The starting design is a 113-residue nanobody aimed at a RadC family protein from Lactobacillaceae, and it has no reliably placed position on that target. All structures and outcomes here come from a structural model: plausible predictions, but untested by experiment.

Target sequence: MIKLREKIQTNGVTSLSNLELLVVLLGNGNKHINVAEIAHSIVTKYPNLDFSLQNLLDQQGIGLAQGCKIMAATELGSRKLESDVMPQKFNSLSEIAKHASNKIGFSKQEKLLALFLDSDNNIIFEKIMFIGTMDSATVHPRDIIREALSLSATQILIAHNHYSGRLIPSENDKKLTQRIEECCTIMGIKFIDHLIFSKNDFIKVNL

Starting nanobody: DVQLVESGGGLVQPGGSLRLSCAASESINDDDIMAWYRQGPGEQRELVAVIGSGDRTEYADSVKGRFTISRDNAKNMVYLLMSNLRPEDTAVYYCNRGLYSPWGQGTQVTVSS

Backbone model:
């Protein structure tokens, strides 16, 4: 542990292997299992770090606290990566659509992306609001509106992808679009549109 | 702004056919996505047909098998061939190009006895 902390301080965190990063995160092991053995088991079984919380809890020597710490660290890394590619001002809806396509257009899972804009068409925040098959009962406008109000966003655009390649909106897509537009109207937020993507192709639902 | 002018609507009996046309003021490229929308009385505008990259077509379930979208990029034209028309197809029909903001006037299709 002390040698790894000194290595980070002297050579930077990028000098550590995945095993060493996990040792730093786990800290000390327990009486029965060395932390290095735990970390070695994780990287051997999940060399791409593609584990779930349950996968970690199935490992000997990992309790809920340690498993949650590892999951939190990977989530922070994912959020930092997404923040580093945050766009600046866009001059057209085509540029916004291209940005959204880069985020979700090639995804193998259906995702609902919300873009929150100011009145100058700057994207001030973006968030994946839902992952999985779109269902109007499980995707509620209040979550999107809450985010917009907290950011003082004046405009919203939503986008989702169809892995199947179909661009035509489903009935649930149409219902969700209508519900969000109605909420935006009541709250004085401009609803720009709902875009549906398949790779680089897209269509607007547009009411 | 590209101007899109819809035409070819009219009154038709159930089971009849119509061909709608959409003339664009600017060139249509092979990579452009063109679409037909419709809006019935008191209803939201809905997408009914899409022609995308490589002339790939898609249709709403309510019109699949009855409507055919096509385009002639040399003439800057998009078409919607509607057959076996039903009263529920009564609407104003609009064409649109990707993220174009302005809607045209549309063309009225009325299906009634």
């Amino acid at each position: 542990m002390i040698k790894l902390r000194e290595k980070i301080q002297t050579n930077g965190v990028t000098s550590l292997s995945n095993l060493e990063l996990l040792v730093v995160l786990l800290g000390n092991g327990n009486k029965h299992i060395n932390v290095a053995e735990i970390a070695h088991s994780i990287v051997t079984k999940y060399p791409n770090l593609d584990f779930s919380l349950q996968n970690l809890l199935d490992q000997q020597g990992i309790g809920l606290a340690q498993g949650c710490k590892i999951m939190a660290a990977t989530e922070l890394g994912s959020r930092k990566l997404e923040s580093d590619v945050m766009p600046q001002k866009f001059n057209s809806l085509s540029e916004i659509a291209k940005h959204a396509s880069n985020k979700i257009g090639f995804s193998k899972q259906e995702k609902l992306l919300a873009l929150f804009l100011d009145s100058d068409n700057n994207i001030i925040f973006e968030k994946i609001m839902f992952i999985g098959t779109m269902d109007s009962a499980t995707v509620h406008p209040r979550d999107i509106i809450r985010e917009a109000l907290s950011l003082s966003a004046t405009q919203i655009l939503i986008a989702h992808n169809h892995y199947s390649g179909r661009l035509i909106p489903s009935e649930n897509d149409k219902k969700l679009t209508q519900r969000i537009e109605e909420c935006c109207t009541i709250m004085g937020i401009k609803f720009i549109d709902h875009l549906i993507f398949s790779k680089n192709d897209f269509i607007k639902v547009n009411l | 702004d590209v101007q899109l002018v819809e035409s070819g609507g009219g009154l038709v009996q159930p089971g009849g056919s119509l061909r709608l046309s959409c003339a664009a003021s600017e060139s249509i490229n092979d990579d452009d996505i063109m679409a037909w929308y419709r809006q019935g009385p008191g209803e939201q505008r809905e997408l009914v047909a899409v022609i995308g990259s490589g002339d790939r077509t898609e249709y709403a379930d309510s019109v699949k098998g009855r409507f055919t979208i096509s385009r002639d990029n040399a003439k800057n034209m998009v078409y919607l061939l509607m057959s076996n028309l039903r009263p529920e197809d009564t609407a104003v029909y609009y064409c649109n190009r990707g993220l174009y903001s302005p809607w045209g006037q549309g063309t009225q299709v009325t299906v009634s006895s």

Residues are numbered sequentially along each chain, without an antibody numbering scheme. Substitutions are always in the nanobody, and each trial is built on and compared with the running best, initially the starting design.

What does Glu58Gly do in CDR2?

Prediction: It is expected to hurt. Glycine removes an acidic side chain and loosens the backbone, but neither version has a settled pose, so contacts cannot explain the drop. The substitution is discarded.

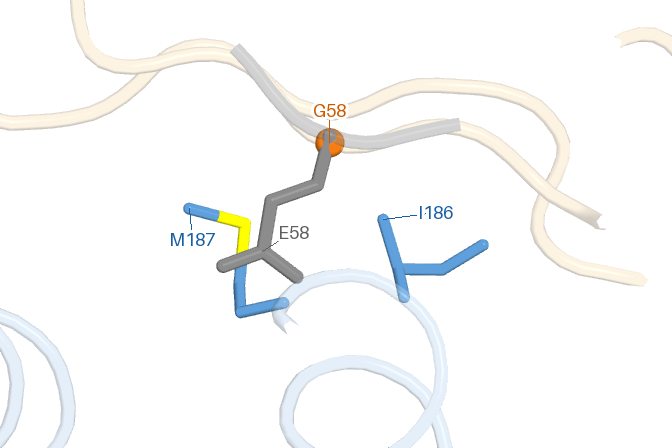
Glu58Gly near target Ile186 and Met187, with the old binder laid onto the new pose (old side chain gray, new orange, target residues blue). Only one of the repeated predictions is pictured each time, with dashes for its possible hydrogen bonds; the description keeps to bonds found in a majority of the models.

How does the neighboring Tyr59Phe fare?

Prediction: Predicted binding is about the same. The ring stays and only its hydroxyl goes, leaving the nanobody's placement as uncertain as before. Tyr59 remains.

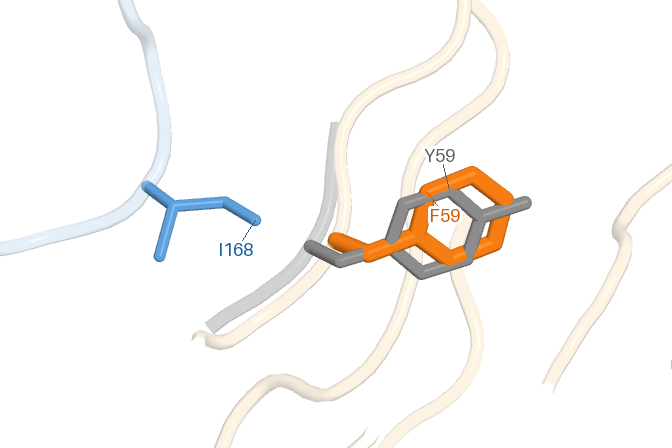
Tyr59Phe with target Ile168.

What about Arg56Leu, also in CDR2?

Prediction: The variant is a poorer predicted binder. A positive charge gives way to a hydrophobic side chain, though with both poses uncertain, no lost contact can be identified. Arg56 stays.

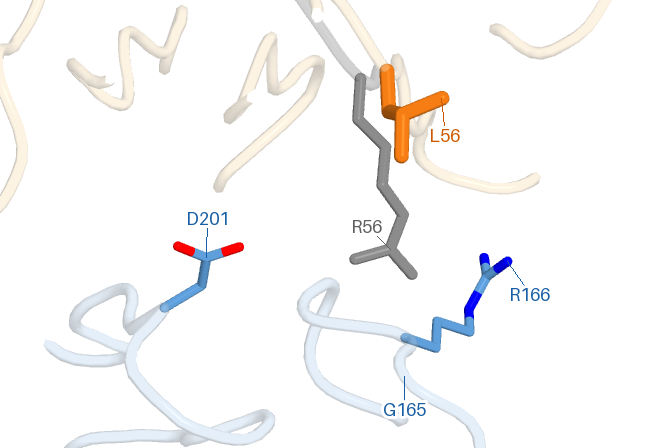
Arg56Leu with target Gly165, Arg166 and Asp201.

What happens with Leu99Arg and Ser101Gly in CDR3?

Prediction: The pair is predicted to make little difference. Where there was no dependable pose, Arg99 now forms a salt bridge with the target's Asp201 and rests against its Phe202, while Gly101 makes no lasting contact. These contacts bring no overall gain, and neither substitution is kept.

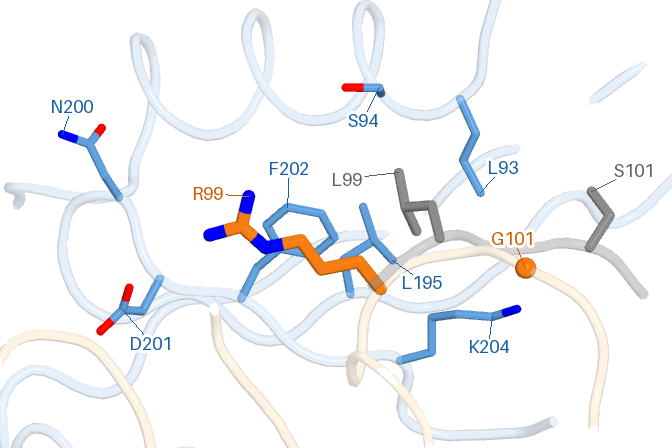
Leu99Arg and Ser101Gly with target residues including Asp201 and Phe202.

How does Gly98Ala in CDR3 compare?

Prediction: It is predicted to be harmless, but no improvement. The earlier glycine had no defined partner, and the new methyl group lies against the target's Phe202. The starting design is still the running best.

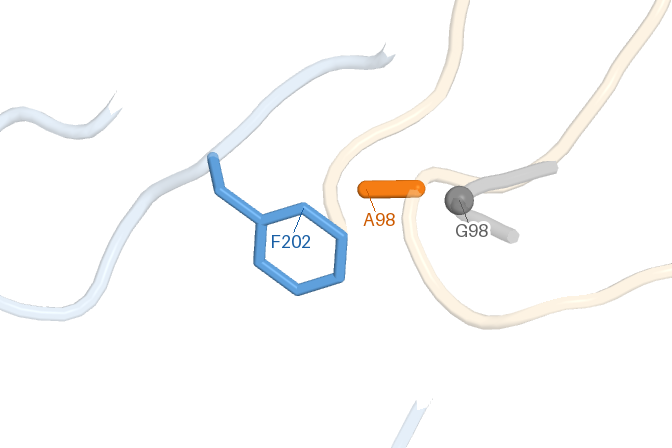
Gly98Ala with target Phe202.

What does Glu58Leu do?

Prediction: This variant is predicted to bind worse and is dropped. Again, neither pose is clear. Since both glycine and leucine do poorly here, the glutamate itself may offer something useful.

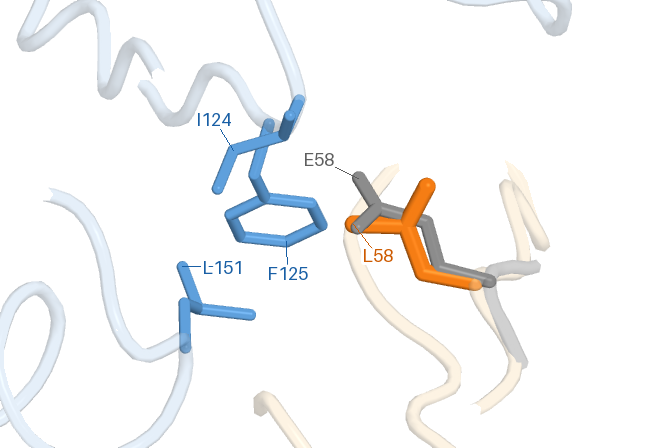
Glu58Leu near target Ile124, Phe125 and Leu151, with the old binder laid onto the new pose.

What comes of Ile33Val in CDR1 together with Tyr59Trp in CDR2?

Prediction: The result is a better predicted binder and becomes the running best. The previously unsettled nanobody takes up a defined position, with Val33 against Asp201 on a target strand and the backbone of Trp59 hydrogen-bonded to Arg166 in a target loop. The shorter valine may fit more easily, but either substitution could be responsible.

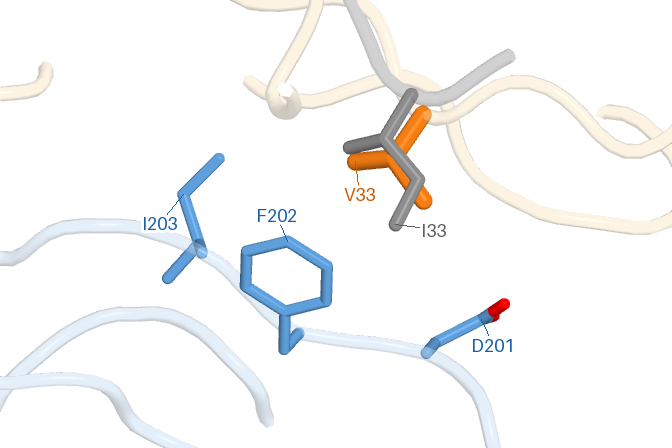
Ile33Val with target Asp201, Phe202 and Ile203.

What if Glu58Leu is combined with Tyr100His in CDR3?

Prediction: The pair is predicted to diminish binding sharply, and is rejected. In the running best, Glu58 lies along the target's Arg166, Leu167 and Ile168 and hydrogen-bonds to the backbone of Leu167 and Ile168, while Tyr100 rests on Ser94 in a target helix. The variant has no stable placement. Leucine cannot supply those hydrogen bonds, a likely cause, although histidine may contribute.

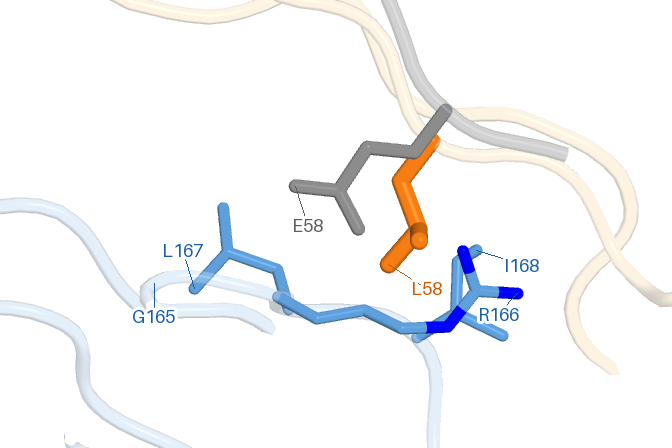
Glu58Leu with target Gly165 through Ile168, the variant laid onto the earlier design's pose.

And Val33Lys with Tyr100His?

Prediction: This combination is expected to hurt and is set aside. Val33 had packed against the target's Asp201 and Tyr100 against its Ser94, and now the pose becomes uncertain. Lysine might seem a natural partner for aspartate, but may be too long for this spot. Its effect cannot be separated from the histidine's.

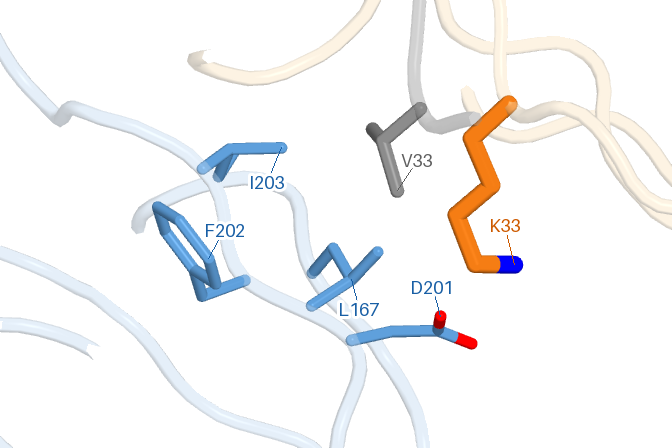
Val33Lys with target Leu167, Asp201, Phe202 and Ile203.

What does Trp59Asp do in CDR2?

Prediction: It is predicted to boost binding and joins the running best. Trp59 had a backbone hydrogen bond to the target's Arg166, whereas Asp59 only grazes Arg166 and Ile168. The salt bridge to Arg166 passes from the nanobody's Asp61 to Glu58, and framework residues Tyr37 and Arg45 come to rest on the target's Leu207. Tyr37 loses its hydrogen bond to the target's Lys204 backbone, and Tyr100 leaves the target's Ser94. The benefit may come from this resettling, or from added negative charge near the arginine.

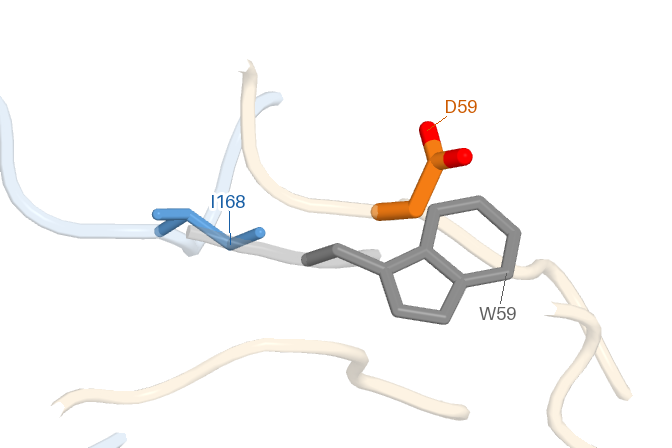
Trp59Asp with target Ile168.

How do Val50Trp and Arg56Asp fare together in CDR2?

Prediction: They make a much poorer predicted binder, and both are discarded. Val50 had packed against the target's Leu167 and Ile168, and Arg56 had formed a salt bridge with its Asp201. The variant no longer holds a definite pose. Tryptophan could crowd the hydrophobic contact and aspartate could repel Asp201, so either might account for the loss.

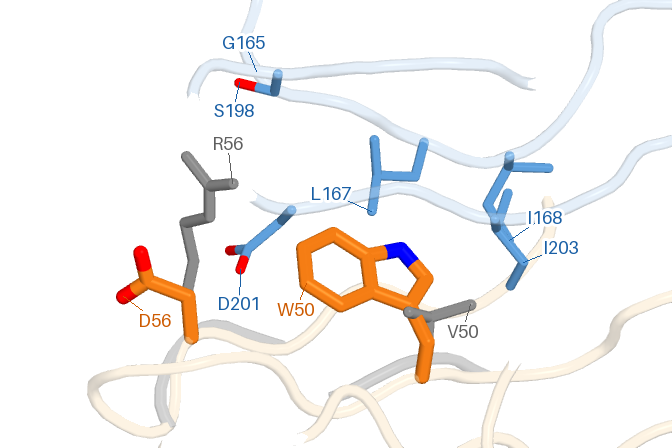
Val50Trp and Arg56Asp with target residues including Leu167, Ile168 and Asp201.

What about Leu99Ile in CDR3?

Prediction: It is predicted to be neutral. Both isomers nestle against the target's Leu93, Ser94 and Phe202, suggesting that this largely hydrophobic patch accepts either shape. Asp59 gains a backbone hydrogen bond to the target's Arg166 without an overall benefit, and Leu99 stays.

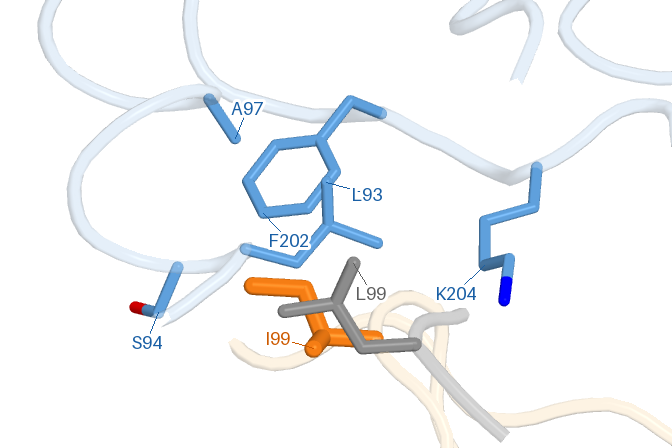
Leu99Ile with target Leu93, Ser94, Ala97, Phe202 and Lys204.

What does Gly52Ala do in CDR2?

Prediction: The substitution is predicted to be helpful and is carried forward. Glycine scarcely reached the target's Asp201, while alanine packs against it, probably filling a small gap. At the target's Arg166, Asp59 gains a backbone hydrogen bond and Asp61 takes the salt bridge back from Glu58.

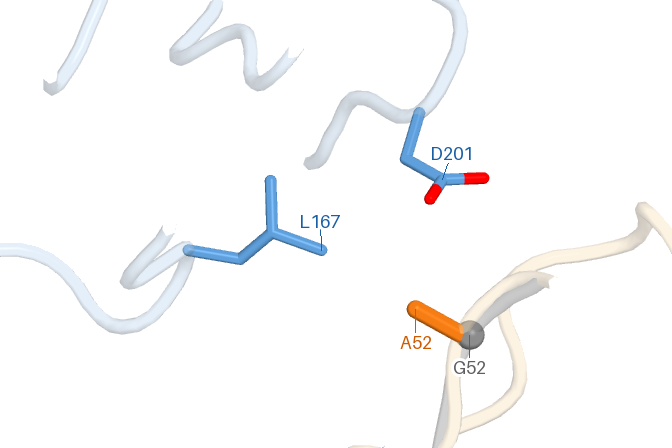
Gly52Ala with target Leu167 and Asp201.

How does Thr57Ile in CDR2 compare?

Prediction: It is predicted to be harmful, so Thr57 is retained. Neither side chain makes steady contact with the target, yet Ala52 loses its packing against the target's Asp201. The effect is presumably indirect, perhaps through the shape of CDR2.

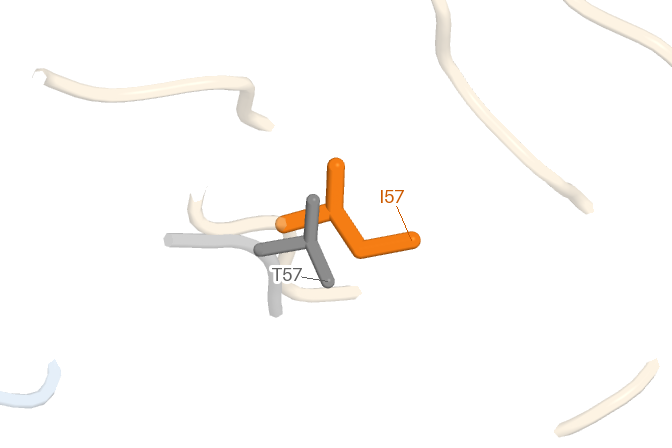
Thr57Ile, with no target residue close enough to be drawn.

What happens with Glu58Val?

Prediction: The variant is predicted to bind worse and is not kept. Valine still touches the target's Arg166 and Ile168, but loses glutamate's packing on Leu167 and its hydrogen bonds to the target backbone. The nanobody's Trp103 reaches the target's Leu207, while Asp32 comes close to the like-charged target Asp201. With glycine and leucine also faring poorly, position 58 appears to need its hydrogen-bond acceptor.

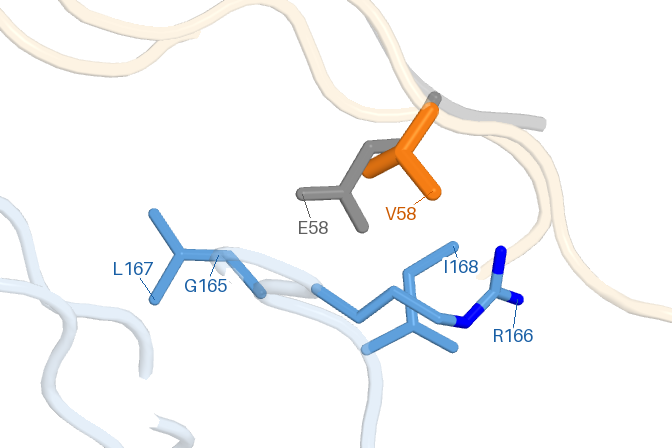
Glu58Val with target Gly165 through Ile168.

What comes of Ser53Arg in CDR2 with Tyr100Asn in CDR3?

Prediction: Expected binding is essentially unchanged. Ser53 hydrogen-bonded to the target's Asp201 through both backbone and side chain, whereas Arg53 leans on the target's Asn200. Asn100 packs against the target's Lys204, as Tyr100 does in the running best. Either both changes are tolerated or their effects cancel, and neither is adopted.

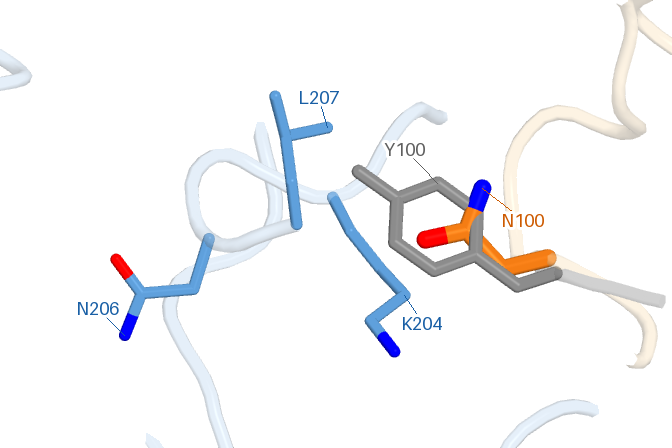
Tyr100Asn with target Lys204, Asn206 and Leu207.

What about Asp31Gly in CDR1 with Tyr100Arg?

Prediction: Together they are expected to help, and both enter the running best. Asp31 only brushed the target's Asp201, while Gly31 makes a backbone-to-backbone hydrogen bond with its Phe202. Arg100 keeps tyrosine's packing on the target's Lys204, extends to Leu207, and hydrogen-bonds to the backbone of Lys204 and Asn206.

Asp32 now meets the target's Phe202, and Val33 shifts from the target's Leu167 to Ile203, which the nanobody's Leu47 leaves. Removing an acid near Asp201 and adding a long hydrogen-bond donor are both plausible benefits, but neither is tested alone.

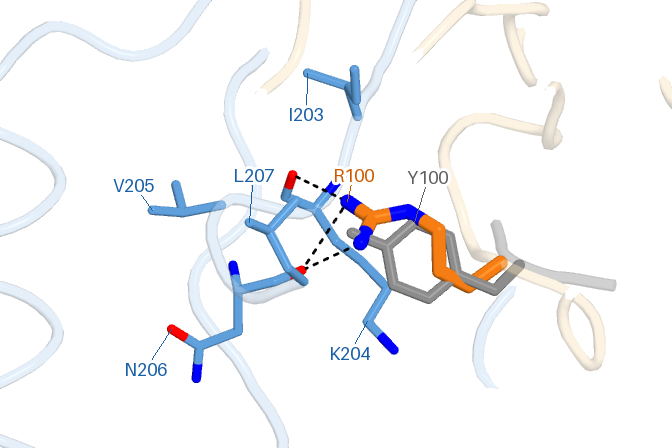
Tyr100Arg with target Ile203 through Leu207.

How do Ser53Asn and Arg100Glu fare?

Prediction: They are predicted to diminish binding greatly and are rejected. Asn53 loses serine's hydrogen bonds and hardly reaches the target's Asp201. Glu100 gives up arginine's contacts with the target's Lys204, Asn206 and Leu207, bonding instead to the backbone of its Leu93 and Ser94. Glutamate cannot donate hydrogen bonds as arginine does, which may explain the move, though both substitutions could matter.

The new CDR1 contacts with the target's Phe202 and Ile203 also disappear. Added packing of Leu99 on target Leu195 and Trp103 on target Leu207 does not compensate.

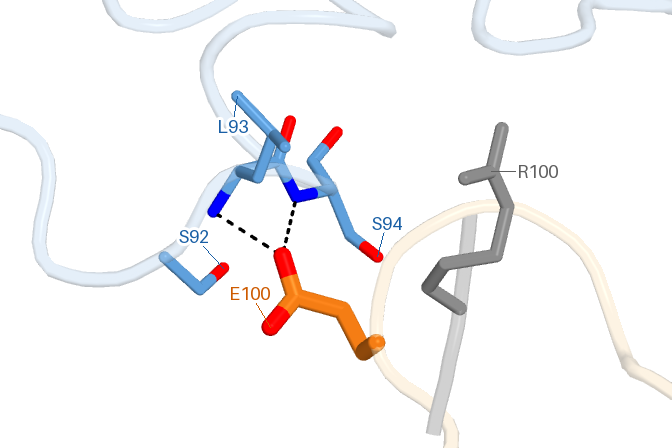
Arg100Glu with target Ser92, Leu93 and Ser94, the old binder laid onto the new pose.

The best design overall carries Ile33Val, Gly52Ala, Asp31Gly, Tyr100Arg and, by way of tryptophan, Tyr59Asp. It is a far better predicted binder than the starting design, with a confidently modelled interface.

Final sequence: DVQLVESGGGLVQPGGSLRLSCAASESINDGDVMAWYRQGPGEQRELVAVIASGDRTEDADSVKGRFTISRDNAKNMVYLLMSNLRPEDTAVYYCNRGLRSPWGQGTQVTVSS

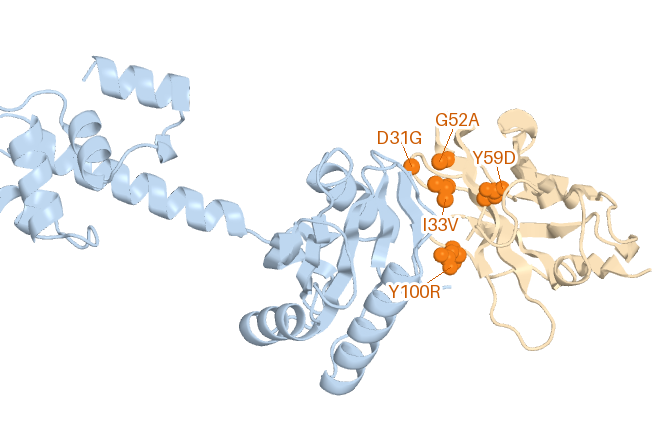
The whole final complex, with the target pale blue, the binder pale orange and side chains that differ from the start as orange spheres.

The predictions favor a binder that spans the target's Gly165 to Ile168 loop and its Asp201 to Lys204 strand. At the loop, they favor Glu58 for hydrogen bonds to the target backbone, hydrophobic Leu47 and Val50 against target Ile168, and acidic Asp59 and Asp61 by target Arg166. Around target Asp201, they favor compact Val33 and Ala52, hydrogen bonding from Ser53 and a salt bridge from Arg56.

Along the strand, the nanobody's Gly31 and Gly98 pair backbone to backbone with target Phe202 and Lys204. Leucine or isoleucine at binder position 99 suits the patch of target Leu93, Ser94 and Phe202. Arg100 offers reach and hydrogen-bond donors toward the target's C-terminal end, where the nanobody's Tyr37 also packs on Leu207.

The predictions disfavor replacing Glu58 with glycine or a hydrophobic residue, putting leucine at position 56, and putting isoleucine at 57, even though that position makes no steady contact. Lys33, Trp50, Asn53, Asp56, His100 and Glu100 also warrant caution, although each appears only in paired substitutions that are predicted to hurt.